The target is an EfeO-type cupredoxin-like domain-containing protein from the Bacteria candidate phyla: MNNQEGTIIEISGFKYNPSQLTVKPGETITVINNDLVGHTLTNDSGLFDTGLISNKNKVTFTAPENPGEYPFHCTPHPFMKGALTVQ

The starting binder is a nanobody (VHH): EVQLVESGGGLVQAGGSLRLSCAASGFTFSLNSMYWYRQAPGKEREWVAAIIPGGETIYADSVKGRFTISRDNSKNTVYLQMNSLKPEDTAVYYCNVVILLPGGRFETYWGQGTQVTVSS

Predicted complex (target, then binder):
């Protein structure tokens, strides 16, 4: 059983899993890329950006402190979309 | 210099089929994923399909089961077989590649597009 602590977003099949999630201010979020193609998790307004995450790699970022809705996408693949709700 | 040249578009009756080709040059074709997008009048360009190195294919829900992306590495060509065409498939179809560069950078290239018109 994989008991990774914290909030995890997995990328596979050119999709974020989950694509919609709610976190607390300042929460650490881990993004894992299971696709062979590199992806990013980039806030539409530029407030956070993982940079390119290669195959089998993972990165973390910190959720914004201000409550609100933070849509995100993959920069090289902008049809990949999600949203982070901070509350 | 990266070049992508689409061909195979045209006018077709609803229910018909069409095969698009994209001839690619200026990069190592076999090592890069290839993508098809389309843009209908007045709408944003939308992704249609992808094929990655090793041959896995991925489709937008609106075309799944009707369209097939394929590639021929010996001809540096990606194809889109479109079956059971509907009027809503009417669009300019674009071939696309995203080339990853050192330092986490990337470059995005598009072809000029080929028009597909599906009449009812």
């Amino acid at each position: 059983m994989n008991n990774q602590e914290g909030t995890i977003i997995e990328i596979s099949g050119f999709k974020y899993n989950p694509s919609q999630l709610t976190v607390k201010p300042g929460e650490t979020i881990t993004v894992i890329n299971n696709d062979l193609v590199g992806h990013t998790l980039t806030n539409d307004s530029g407030l956070f950006d993982t940079g390119l995450i290669s195959n089998k790699n993972k990165v973390t970022f910190t959720a914004p402190e201000n409550p609100g809705e933070y849509p995100f996408h993959c920069t090289p693949h902008p049809f990949m979309k999600g949203a982070l709700t901070v509350q | 210099e990266v070049q992508l040249v689409e061909s195979g578009g045209g006018l077709v009756q609803a229910g018909g089929s069409l095969r698009l080709s994209c001839a690619a040059s200026g990069f190592t074709f076999s090592l890069n994923s290839m993508y098809w997008y389309r843009q209908a009048p007045g709408k944003e360009r939308e992704w249609v399909a992808a094929i990655i190195p090793g041959g896995e294919t991925i489709y937008a829900d609106s075309v799944k089961g009707r369209f097939t992306i394929s590639r021929d590495n010996s001809k540096n060509t990606v194809y889109l077989q479109m079956n059971s065409l509907k009027p809503e498939d009417t669009a300019v179809y674009y071939c696309n590649v995203v080339i990853l560069l050192p330092g986490g950078r990337f470059e995005t290239y598009w072809g000029q597009g080929t028009q597909v018109t599906v009449s009812s």

The site is made almost entirely of target loops. It includes Gly13 and Phe14, the stretch from Asp35 to Thr40, Leu52, and the run from Thr75 to Phe79, with Lys15 on a strand. Residues are numbered sequentially along each chain, without an antibody numbering scheme. All structures and binding outcomes here are computed, and none has been measured.

## Variant 1: I58L

The binder bearing I58L is predicted to hold the target about as well as the starting sequence, which remains the working design. The mutation shifts a branch point in a hydrophobic CDR2 side chain. Neither version settles into a reliable binding orientation, so their contacts cannot be compared.

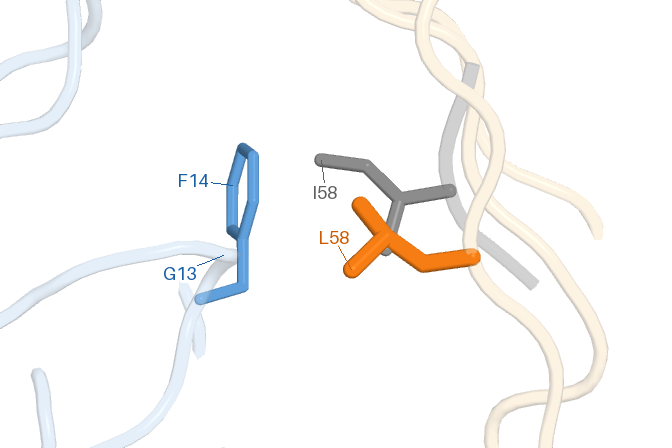
I58L near target Gly13 and Phe14, with the old side chain gray, the new one orange and target residues blue. The close-ups each come from a single predicted structure, whose polar contacts are dashed; some don't hold up in repeat predictions, and the text doesn't count them.

## Variant 2: Y35K

Modelling estimates that Y35K diminishes binding, and it is dropped. An aromatic ring in CDR1 gives way to a flexible, positively charged chain. The placement is still uncertain, so no particular contact explains the loss.

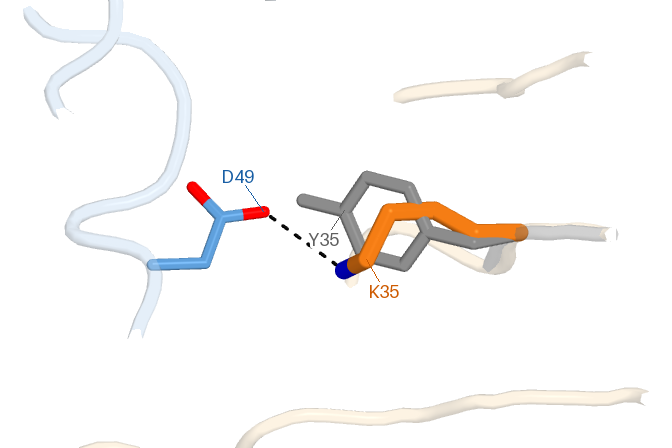
Y35K near target Asp49, with the old binder laid onto the new pose.

## Variant 3: L100P

The predicted affinity of the L100P variant is lower, so Leu100 stays. Proline restricts the backbone and has less reach than leucine. Either could matter in CDR3, but the modelled complex is too uncertain to tell.

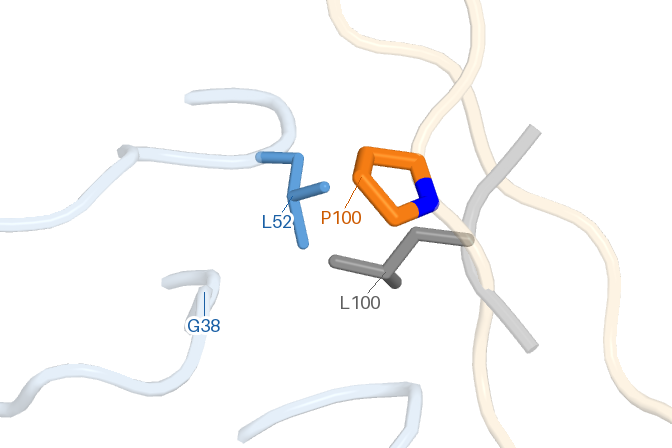
L100P near target Gly38 and Leu52.

## Variant 4: E56D+G104N

With E56D+G104N, the binder is expected to bind less strongly, and neither mutation is kept. One shortens an acidic side chain in CDR2, and the other replaces a flexible CDR3 glycine. No dependable interface emerges to separate their effects.

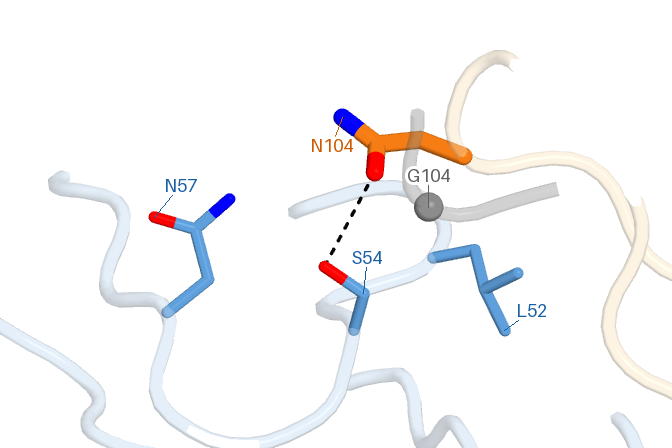
G104N near target Leu52, Ser54 and Asn57, with the old binder laid onto the new pose.

## Variant 5: S33N+Y35F+I52R

S33N+Y35F+I52R is predicted to be detrimental to binding and is set aside. It enlarges one CDR1 side chain, removes a hydroxyl from another and adds a positive charge to CDR2. The docking remains unresolved, leaving the cause unknown.

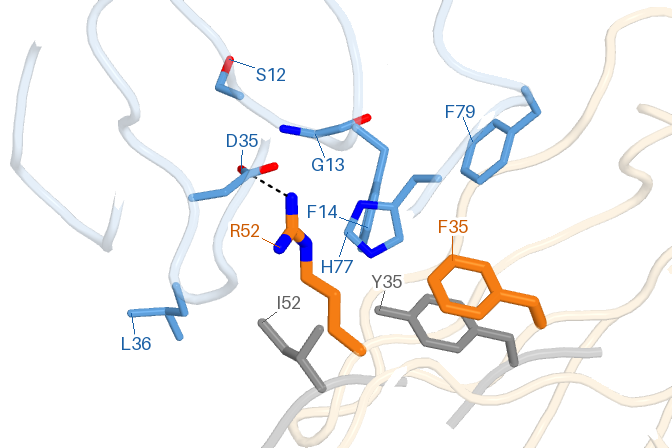
Y35F and I52R near target Phe14, Asp35, Leu36, His77 and Phe79.

## Variant 6: I52Y

For I52Y, the computed verdict is a gain in affinity, and this becomes the working design. The binder now has a well-defined orientation. Its Tyr52, in CDR2, rests against target Phe14, Asp35 and Leu36 and forms a hydrogen bond to Asp35. Tyrosine plausibly suits this mixed patch because it offers a ring to the nonpolar residues and a hydroxyl to the acidic one.

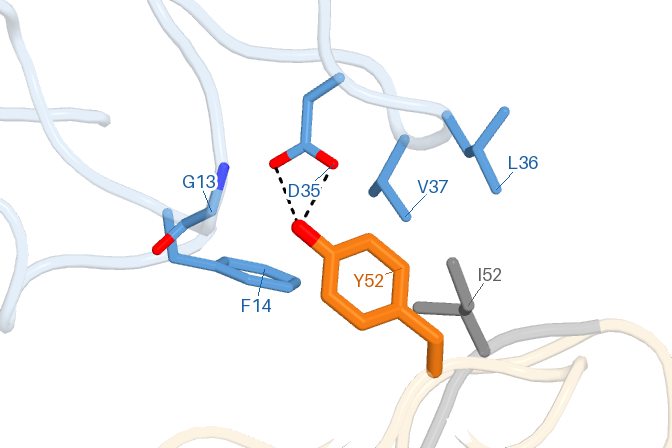
I52Y near target Phe14, Asp35, Leu36 and Val37.

## Variant 7: F106Y

The binder bearing F106Y is predicted to hold the target less well than the working design, so Phe106 stays. This CDR3 ring lies against target Thr75 and Pro76, and with tyrosine the orientation becomes uncertain again. The added hydroxyl may lack a suitable partner here.

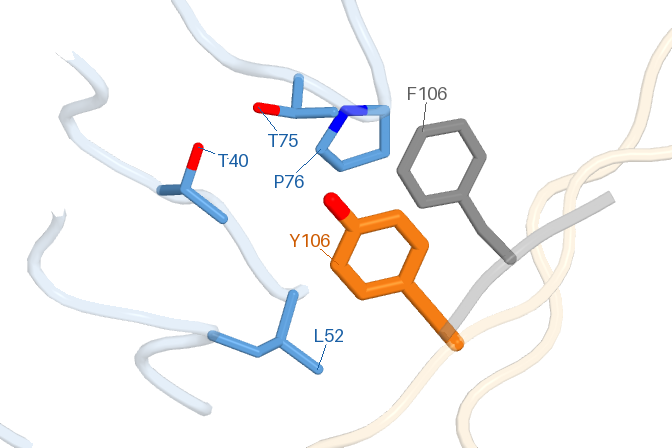
F106Y near target Thr40, Leu52, Thr75 and Pro76.

## Variant 8: Y35L+Y52R+F106P

Modelling estimates that Y35L+Y52R+F106P greatly diminishes binding, and all are discarded. In the working design, binder Tyr35 contacts target Phe14, His77 and Phe79, with a hydrogen bond to His77. The variant removes this ring along with those at 52 and 106, and can no longer be placed reliably. No single mutation can be blamed.

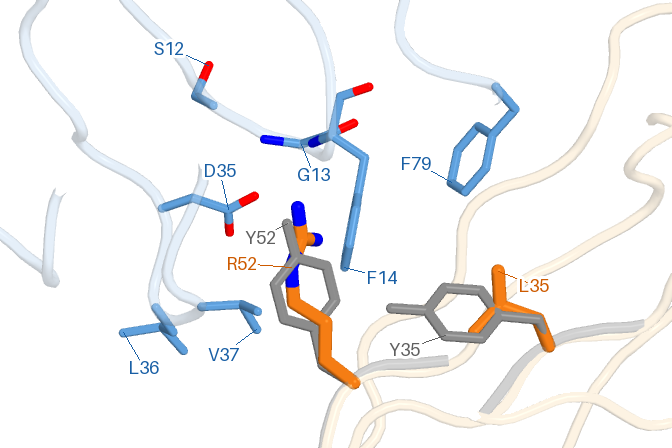
Y52R and Y35L near target Phe14, Asp35, Leu36 and Phe79, with the variant laid onto the earlier design's pose.

## Variant 9: Y52F+F106V

The predicted affinity of the Y52F+F106V variant is much lower, and it is not kept. Binder Phe52 cannot make tyrosine's hydrogen bond to target Asp35, while Val106 offers less surface to target Thr75 and Pro76. Either change could contribute to the loss of a defined orientation.

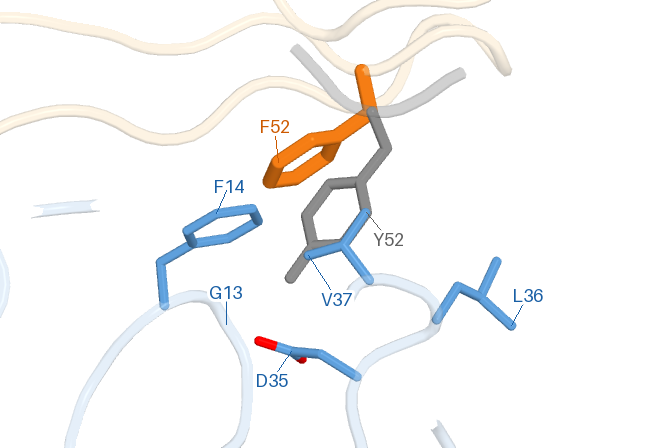
Y52F near target Phe14, Asp35 and Leu36.

## Variant 10: F106W

With F106W, the binder is expected to bind about as strongly, so the working design is unchanged. Tryptophan keeps the contacts with target Thr75 and Pro76 and also reaches Thr40. There seems to be room for a larger ring, although the extra contact brings no clear predicted benefit.

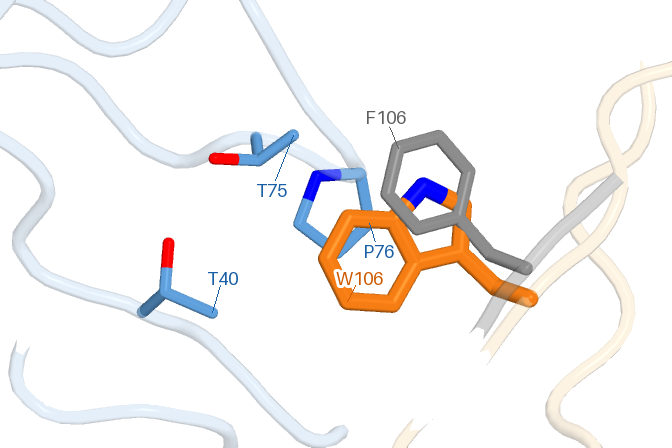
F106W near target Thr40, Thr75 and Pro76.

## Variant 11: S33D+Y52F+G104T

S33D+Y52F+G104T is predicted to be detrimental and is dropped. Binder Ser33 only grazes target Phe14 and Val37, as Gly104 does target Leu52. The variant has no trustworthy placement. Losing the Tyr52 hydroxyl is one possible cause, but so are a new charge beside nonpolar residues and a stiffer CDR3.

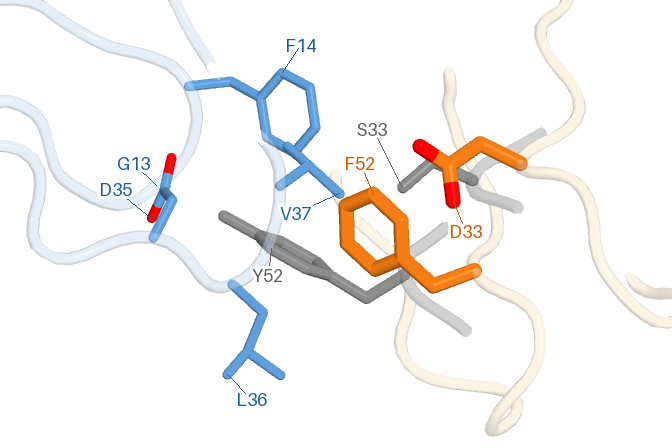
Y52F and S33D near target Phe14, Asp35, Leu36 and Val37.

## Variant 12: F106V

For F106V alone, the computed verdict is a loss in affinity, and Phe106 is retained. The orientation again becomes uncertain, possibly because valine is too short to cover target Thr75 and Pro76. Taken with the tyrosine and tryptophan variants, this suggests that position 106 prefers a large, mostly nonpolar ring.

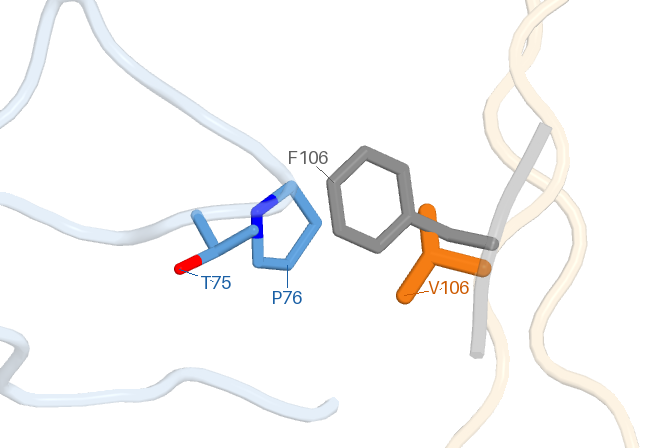
F106V near target Thr75 and Pro76.

## Variant 13: L100Y

The binder bearing L100Y is predicted to hold the target far better, and it becomes the working design. In CDR3, Leu100 contacts only target Leu52. Tyr100 keeps that contact, extends to Val37 and Gly38, and forms hydrogen bonds to the Gly38 backbone and to His77. The likely advantage is a broad ring whose polar tip can use the backbone that glycine leaves accessible. Elsewhere, binder Phe106 gains contact with target Leu52, while binder Tyr35 loses touch with Phe79.

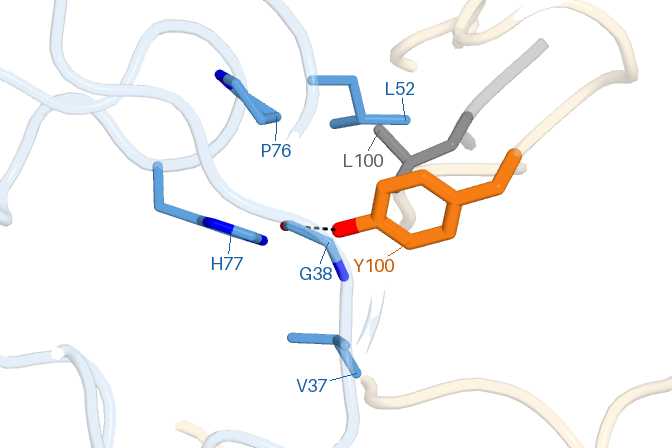
L100Y near target Val37, Gly38, Leu52 and His77.

## Variant 14: S33F+Y35L+Y52F

Modelling estimates that S33F+Y35L+Y52F sharply diminishes binding, and it is discarded. Binder Phe33 gains contact with target Phe14, but Leu35 gives up Phe14 and His77 and merely brushes Phe79. Binder Phe52 keeps Phe14 while losing Asp35 and Leu36. The hydrogen bonds of both replaced tyrosines are gone, and the new ring at 33 apparently cannot compensate.

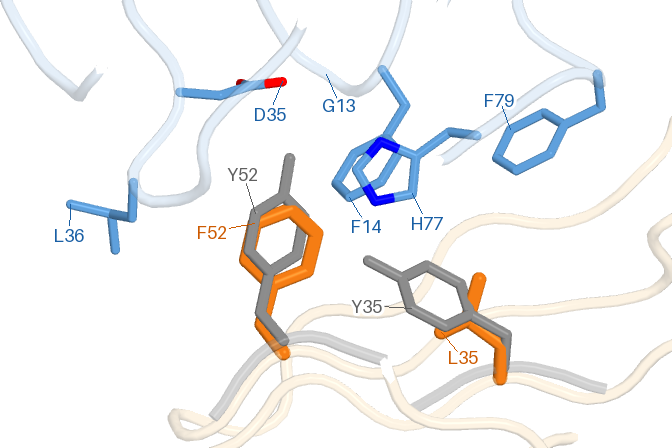
Y52F and Y35L near target Phe14, Asp35, Leu36, His77 and Phe79.

## Variant 15: Y35H

The predicted affinity of the Y35H variant is about the same, so Tyr35 stays. Histidine still meets target Phe14 but loses the contact and hydrogen bond with His77. That bond therefore seems dispensable, and covering Phe14 may be the more useful role of this position.

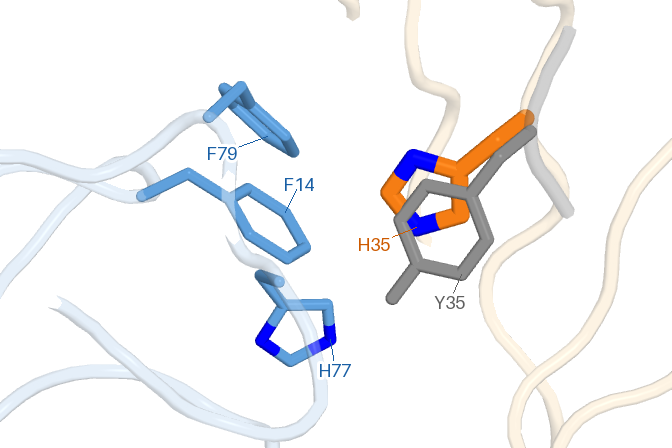
Y35H near target Phe14, His77 and Phe79.

## Variant 16: Y52R

With Y52R, the binder is expected to bind less strongly, and Tyr52 is retained. Arginine keeps contact with target Phe14 and forms a salt bridge with Asp35, but loses the close fit against Asp35 and Leu36. A flexible chain making a charge pair appears to be a poor substitute for a rigid ring that both covers the patch and donates a hydrogen bond.

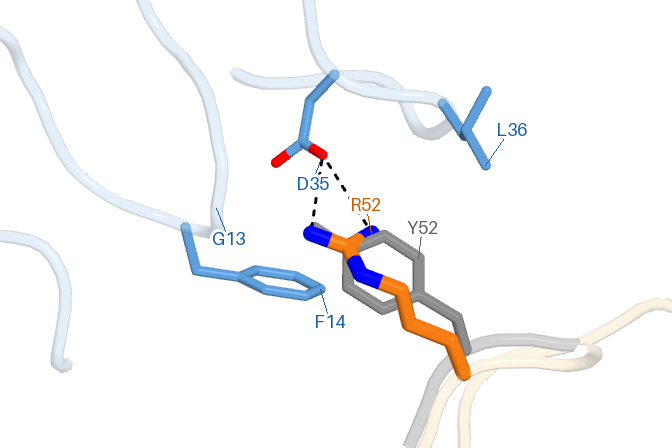
Y52R near target Phe14, Asp35 and Leu36.

## Variant 17: R105L+F106W

R105L+F106W is predicted to be beneficial, and both mutations enter the working design. In CDR3, Leu105 only skims target Leu52, as arginine did. Trp106 adds target Thr40 to the existing contacts with Leu52, Thr75 and Pro76. F106W was about neutral before Tyr100 arrived, so the gain could reflect the new surroundings, the removal of the charge at 105, or both.

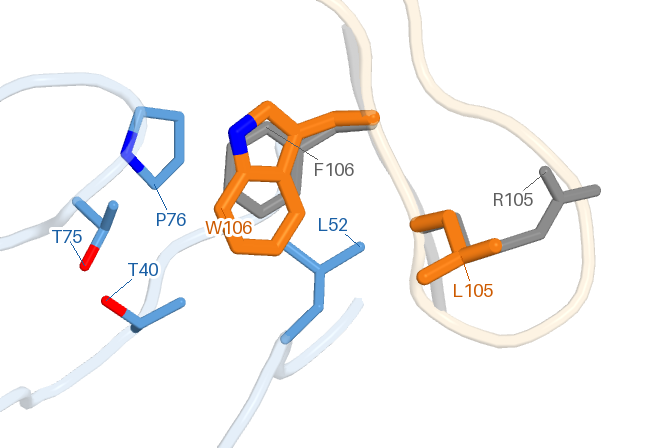
F106W and R105L near target Thr40, Leu52, Thr75 and Pro76.

## Variant 18: S33A+Y35L+I58V

For S33A+Y35L+I58V, the computed verdict is a gain in affinity, and all are carried forward. Binder Ala33, like serine, just grazes target Val37. Leu35 trades the His77 contact and hydrogen bond for contact with target Phe79 while keeping Phe14. Val58 also keeps Phe14 but releases Gly13. Binder Ala50 now meets Phe14, and binder Lys64 comes near the similarly charged target Lys15.

Smaller nonpolar side chains may let Phe14 nestle more closely, though no mutation can be credited alone. The earlier variants containing Y35L also replaced Tyr52, so their losses need not count against leucine.

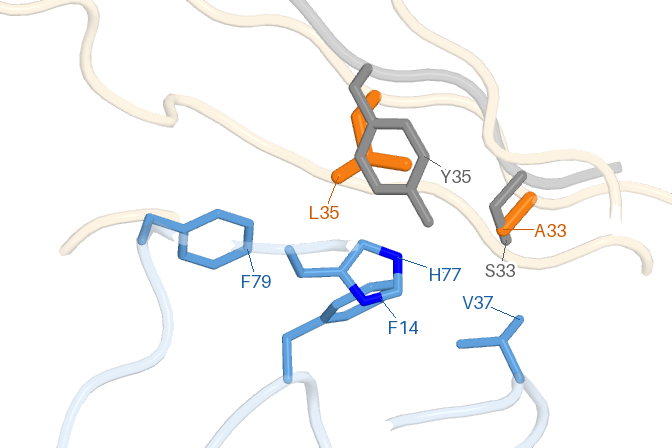
Y35L and S33A near target Phe14, Val37, His77 and Phe79.

## Variant 19: E56I+V98L+G104W

The binder bearing E56I+V98L+G104W is predicted to hold the target far less well, and it is not adopted. Ile56 loses glutamate's light touch on target Leu36, and Leu98 meets target Pro76 as valine did. Trp104 brushes target Ser54 instead of Leu52. Binder Tyr100 also loses target Val37, and Trp106 loses Thr40, which suggests that the added bulk displaces CDR3.

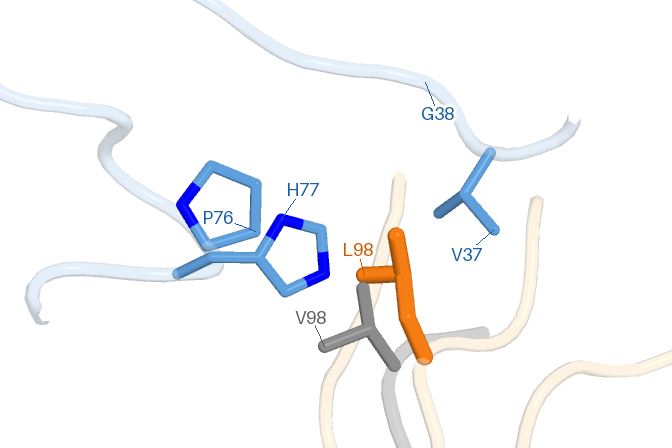
V98L near target Val37, Gly38, Pro76 and His77.

## What the target wants

The best design overall is variant 18, which carries S33A+Y35L+I52Y+I58V+L100Y+R105L+F106W. It has a well-defined modelled interface and is predicted to bind far better than the start.

Its sequence is: EVQLVESGGGLVQAGGSLRLSCAASGFTFSLNAMLWYRQAPGKEREWVAAIYPGGETVYADSVKGRFTISRDNSKNTVYLQMNSLKPEDTAVYYCNVVIYLPGGLWETYWGQGTQVTVSS

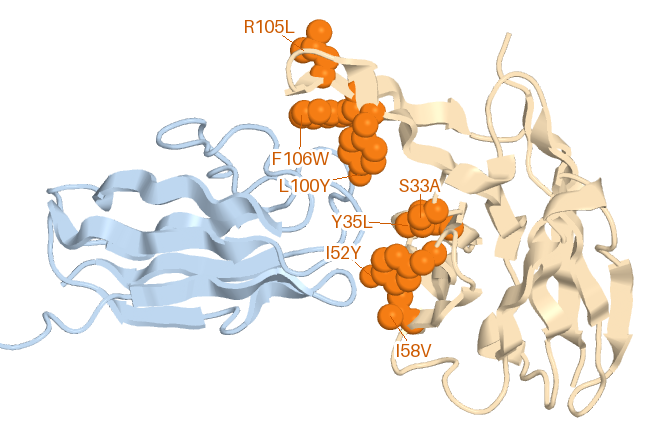
The whole final complex, with the target pale blue, the binder pale orange and side chains that differ from the start as orange spheres.

The predictions favor tyrosine at binder positions 52 and 100, where a ring covers nonpolar surface and a hydroxyl finds a partner. Tyr52 spans target Phe14, Asp35, Leu36 and Val37 and bonds to Asp35. Tyr100 covers target Val37, Gly38 and Leu52 and bonds to the Gly38 backbone. Position 106 suits a large, mostly nonpolar ring, with tryptophan reaching target Thr40, Leu52, Thr75 and Pro76.

Around these anchors, the predictions favor nonpolar support. Binder Leu35, Ala50 and Val58 surround target Phe14, Leu35 joins framework Tyr37 and Trp47 against target Phe79, and binder Val98 meets target Pro76. Position 35 does not appear to need a hydrogen bond.

The predictions argue against arginine at 52 and valine or tyrosine at 106. Lysine at 35 and proline at 100 also fare poorly, though on less certain structures. Phenylalanine at 52 and added bulk at 98 and 104 call for caution, but appear only in combinations, so their individual costs are unknown.